Interviewer: This site on the bacterial immunity protein Imm1 mixes aromatic and aliphatic side chains with acidic loops. How does a 64-residue helical minibinder meet a surface that is both greasy and charged?

The target sequence is: MEEIVKKRKTPALPDRIWIKYGNWEFHTGEHKEIRDLSENDVTGIVEKVRSGLCSSLYLTPDEDGEMEEGFFQLESAGGDGLIFLQISKEEERTAWACFDPDYLDSDGEAPIEPSDGQSVIPMKCTMRDWELAAKCVEWYVRTGEPYPGMDWLKLSW

The binder starts as: NEIVRALDDAFKERRKRIKEAIDNYGSDDDEEVKEIKEKARKILRKYKLNFKTFILELVLLLSR

Computed backbone of the complex, before any changes:
Amino acid sequence: MEEIVKKRKTPALPDRIWIKYGNWEFHTGEHKEIRDLSENDVTGIVEKVRSGLCSSLYLTPDEDGEMEEGFFQLESAGGDGLIFLQISKEEERTAWACFDPDYLDSDGEAPIEPSDGQSVIPMKCTMRDWELAAKCVEWYVRTGEPYPGMDWLKLSW
Amino acid sequence: NEIVRALDDAFKERRKRIKEAIDNYGSDDDEEVKEIKEKARKILRKYKLNFKTFILELVLLLSR
């Protein structure tokens, strides 16, 4: 099932860190893995995402990083600013993906190669706004939920 | 959709068995074994991310 969830007025951002584990890579090849995220870690990853420096990122509430409850994933192509972003809740069999309204009817593939090249990212599940992506990161870190200030493509199975 | 659920469930079971095999390999007293196991765990996590992207693509395809 596929459904567009429209953005709505954003409530206050909670003063808490919900997400326990983060793993991210930069376009330079540098990599970080952090368990038990601190406020400084949150500030750091949000700034790296805002600046377009992050090539691959996943976040999860699971302390061991195994994503059993769910995850946030971001992948980017680097130089042209194309971003894939999704949130998955495993027990609910539900995902929220970013999308580009100009490509909703497209069967095309995005020119984003995940780190091992084994998956295909649909062109319609892309965005270009790093500031908005950074807001999605912080909201997920603090709530475990999709950022309400963005439209989402909600997928269930 | 029954087929998407079936594939997702089959992957979860396979992943669980692979995690158990990694956990049971060798002795954690050996620093080389610890390093190999951690590398294997990182690969397995990336494999999950790739598989979940495939699931997303499949849901989109079947919703058309």

Designer: We can follow it substitution by substitution, comparing each design with the parent sequence, the best so far. All structures and binding outcomes here are predicted, not measured.

Interviewer: What do K46D, T53D and R64E do?

Designer: The design ranks far lower, with no reliable pose. In the parent sequence, K46 grazes target S115, T53 rests on target S119, and R64 pairs with target D107. Three new carboxylates probably suit this acidic surface badly.

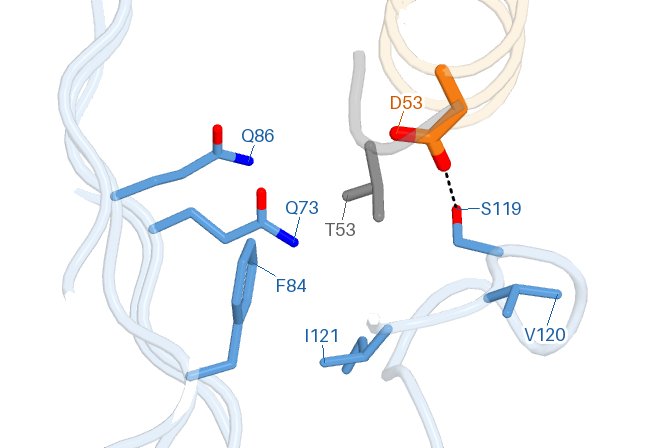
T53D near target Q73, F84 and S119, with the old side chain gray, the new orange and target residues blue. The close-ups each come from a single predicted structure, whose polar contacts are dashed; only those that persist from model to model count as bonds in the text.

Interviewer: And N50D with T53I?

Designer: Predicted binding is weaker. I53 reaches more of the target, including Q73 and F84, but position 50 loses its hydrogen bond to target D116. Binder R15 and K19 also lose salt bridges. Neither substitution can be blamed alone.

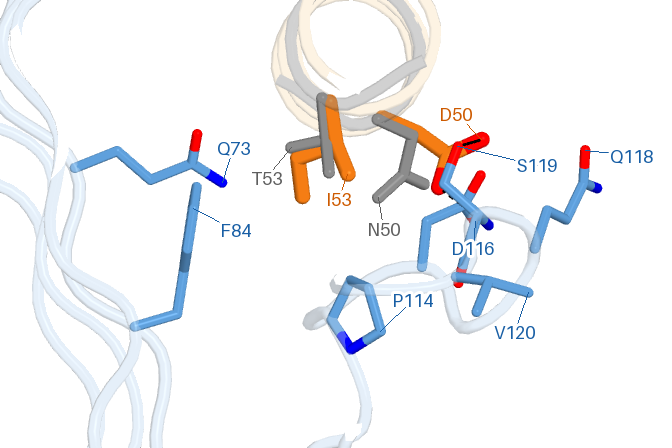
T53I and N50D beside target F84, D116 and S119.

Interviewer: What about D9N and L49V?

Designer: That ranks far worse and has no dependable placement. D9 normally pairs with target R93, while L49, on the second helix, sits against target Y58, M67, F71 and Q73. Valine may be too short for that space, though the missing charge could also matter.

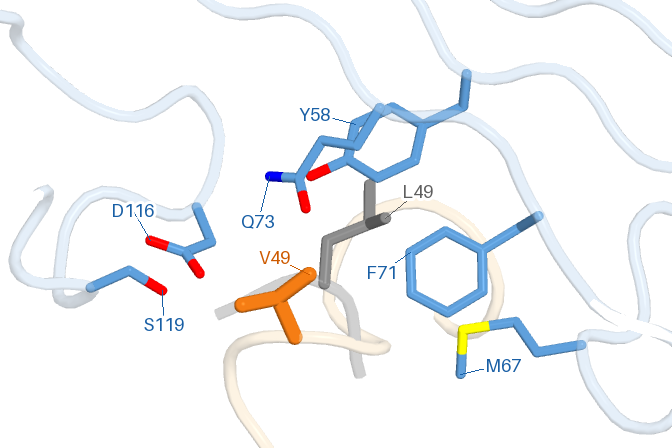
L49V among target Y58, M67, F71 and Q73.

Interviewer: Suppose we combine R45W, K48Y and L49N?

Designer: It is a much poorer predicted binder, of uncertain pose. The substitutions remove the arginine that pairs with target E33 and E66, replace the lysine on target M67, and turn the nonpolar L49 polar. Any could contribute.

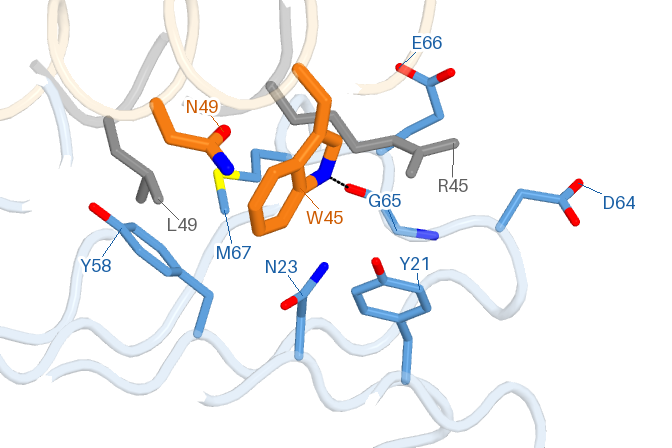
R45W and L49N near target Y21, Y58, E66 and M67.

Interviewer: How do D8H, K52M and L60I fare?

Designer: They rank higher, and this becomes the parent sequence. On the first helix, H8 replaces a negative charge near target E90 with a hydrogen bond, and lies against target W157. M52 gives up a salt bridge to that same E90 but keeps target F71 and adds W157. I60 retains leucine's partners. Less repulsion and better cover for the tryptophan plausibly help, though the credit belongs to the set.

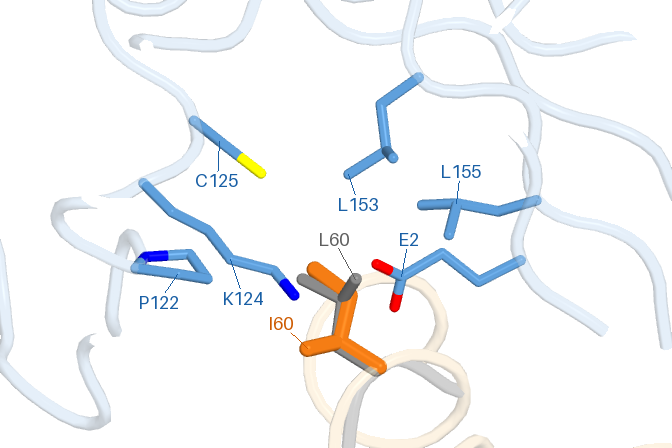
L60I beside target P122, K124 and L155.

Interviewer: From there, V4A, H8L and K42Q?

Designer: Predicted binding is far weaker, and no convincing complex forms. V4 and H8 both touch target W157 in the parent sequence, and K42 pairs with target E33. Alanine offers less surface and leucine cannot make histidine's hydrogen bonds, which may loosen the first helix.

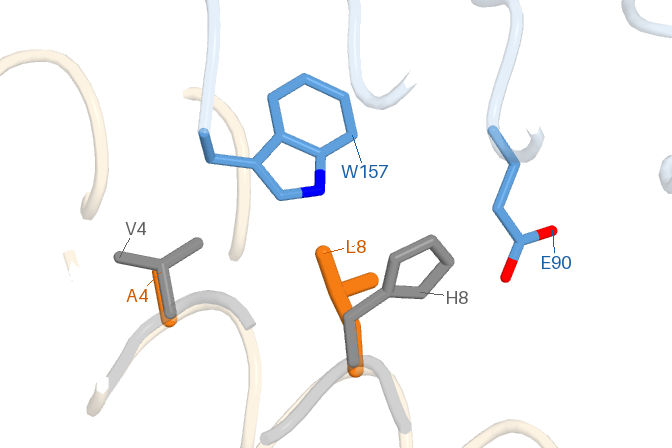
H8L and V4A near target E90 and W157.

Interviewer: What happens with R15Q and N50D?

Designer: The ranking is essentially unchanged, so the parent sequence stays. Q15 loses the salt bridges to target E66 and E68, and D50 only brushes the loop where asparagine bonds to target S119. Those contacts seem dispensable here.

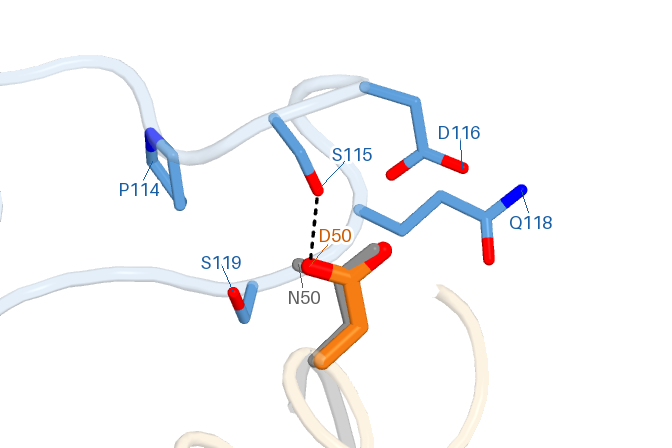
N50D beside target P114, D116 and S119.

Interviewer: And R15M with R64Y?

Designer: This ranks lower. Neither new side chain holds a steady contact, so their salt bridges to target E66, E68 and D107 disappear. Losing both positive charges may weaken attraction to the acidic loops.

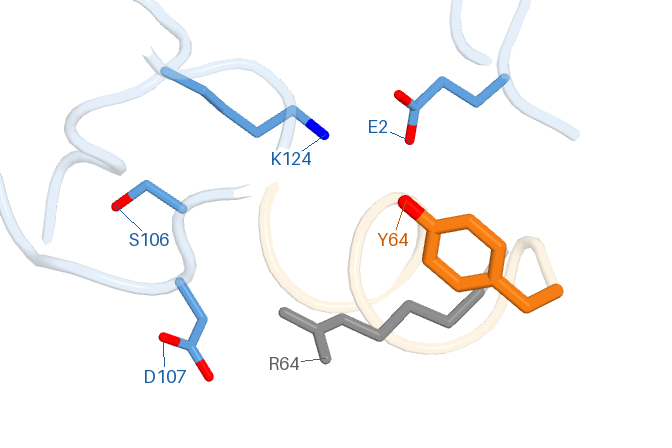
R64Y near target D107 and K124.

Interviewer: What of N50D with R64K?

Designer: It ranks about level and is not kept. D50 still hydrogen-bonds to target S119, despite sitting near the target's negative D116, and K64 preserves the salt bridge to target D107.

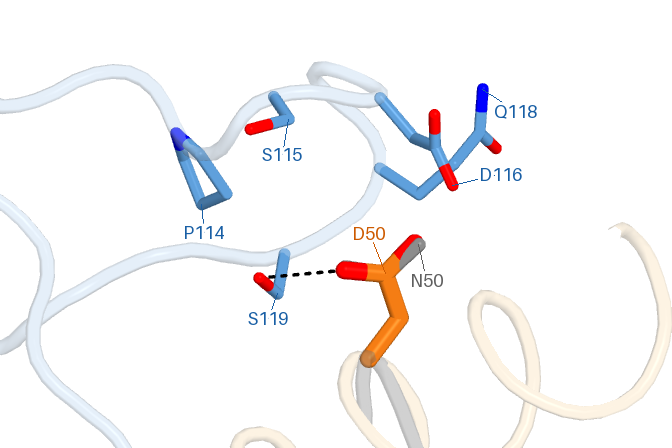
N50D near target S115, D116 and S119.

Interviewer: How about two tryptophans, L49W and I60W?

Designer: The design is expected to be a far weaker binder, and its pose is unresolved. L49 normally fits against target Y58 and F71, and I60 against target P122, K124 and L155. An indole ring may be too bulky at either spot.

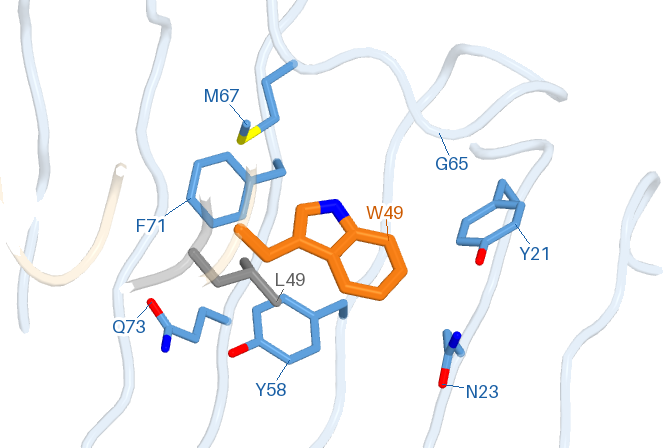
L49W among target Y58, M67, F71 and Q73.

Interviewer: And R15Q together with R64K?

Designer: Predicted binding is about the same, and the parent sequence stands. Q15 again lets go of target E66 and E68, while lysine takes over arginine's pairing with target D107.

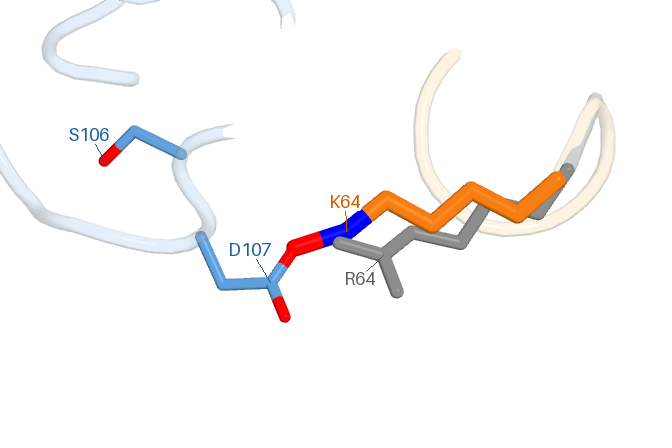
R64K beside target S106 and D107.

Interviewer: What do N1A, R15A and M52G give?

Designer: A much poorer predicted binder. A1 loses target W157, A15 loses the acidic loop, and G52 no longer covers target F71 and W157. Since R15Q is tolerated, I suspect the glycine, which removes packing and tends to destabilize helices, but it is not tested alone.

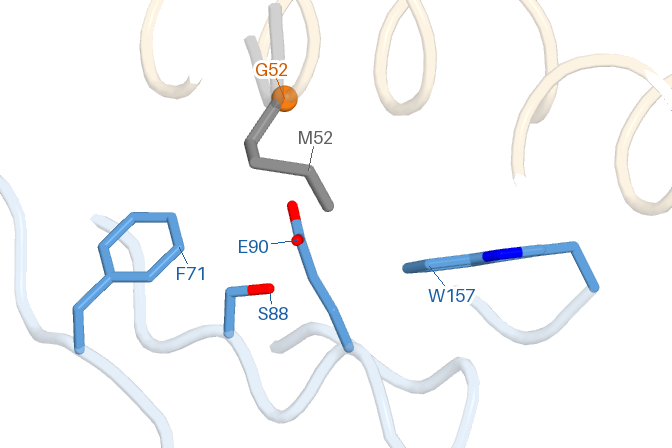
M52G near target F71, E90 and W157.

Interviewer: What about T53I with E57N?

Designer: This ranks better and becomes the parent sequence. I53 trades threonine's hydrogen bonds to target Q73 and Q86 for packing against Q73, while still touching target F84 and S119. N57 removes a negative charge near target E109 and hydrogen-bonds to the backbone of target V120. T53I also appears in an earlier, lower-ranked design, so its companions seem to matter.

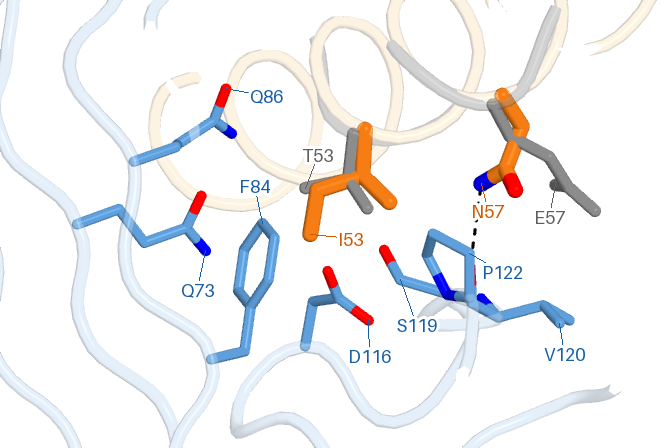
T53I and E57N near target Q73, F84, V120 and P122.

Interviewer: Then K48V, N50F and L56N?

Designer: Predicted binding is weaker. V48 loses a salt bridge to target E90 and a hydrogen bond to the backbone of target M67. F50 lies along the loop but cannot bond to target S119. N56 bonds to target Q86 yet leaves target F84 and P122, probably a poor trade on a nonpolar patch.

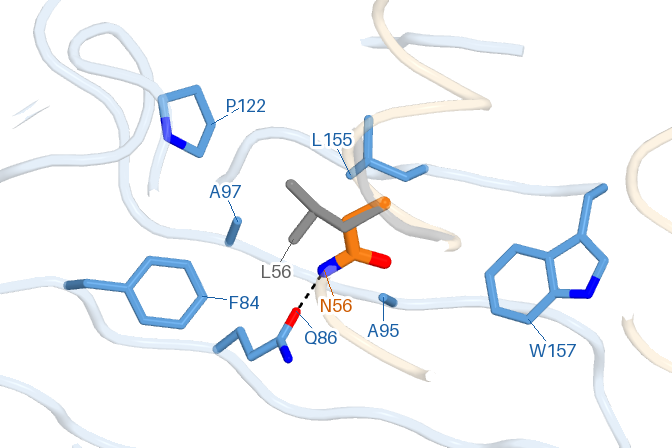
L56N among target F84, Q86, P122 and L155.

Interviewer: How do H8K and K48H compare?

Designer: They rank far lower. The salt bridge to target E90 moves from position 48 to 8, and both residues retain their packing. H48 loses the backbone bond to target M67, and binder R5 loses hold of target W157. These modest shifts do not fully explain so large a drop.

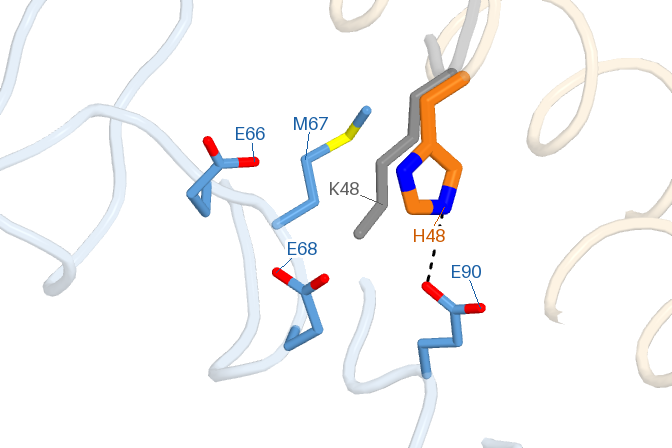
K48H beside target M67 and E90.

Interviewer: And N1L with K12R?

Designer: The ranking hardly moves, so neither is kept. L1 touches target W157 as asparagine does, and the salt bridge from position 12 shifts from target E91 to E90.

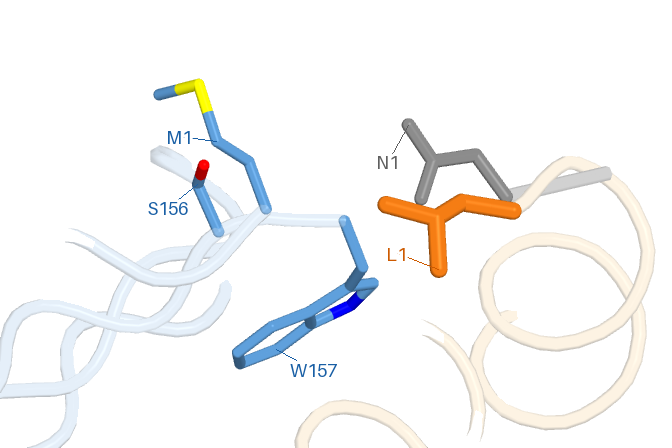
N1L near target M1, S156 and W157.

Interviewer: Which design is best overall?

Designer: The one carrying D8H, K52M, T53I, E57N and L60I. It ranks far above the start, with a confidently predicted interface.

Its sequence is: NEIVRALHDAFKERRKRIKEAIDNYGSDDDEEVKEIKEKARKILRKYKLNFMIFILNLVILLSR

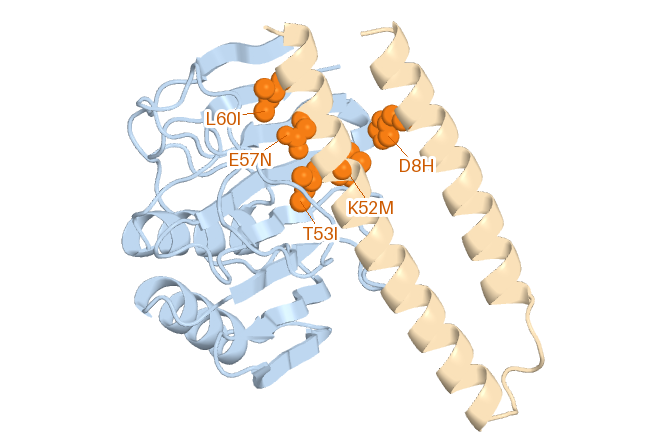
The final complex, with the target pale blue, the binder pale orange and side chains that differ from the start as orange spheres.

Interviewer: So what does this target want from a binder?

Designer: The predictions favor a second helix with medium-sized nonpolar side chains: L49 against target Y58 and F71, M52 between target F71 and W157, I53 and L56 on target F84, and I60 by target P122 and L155. On the first helix, V4, R5 and H8 gather around target W157.

Around that core they favor histidine at 8 and lysine at 48 near target E90, neutral N57 at the backbone of target V120, and positive residues such as R45 facing the acidic rim. Binder positions 1, 12, 15, 50 and 64 tolerate some substitutions. Designs that add several acids, strip the charge from both 15 and 64, or make the core smaller, polar or much bulkier rank lower. Because the substitutions come in groups, each single-position preference remains an inference.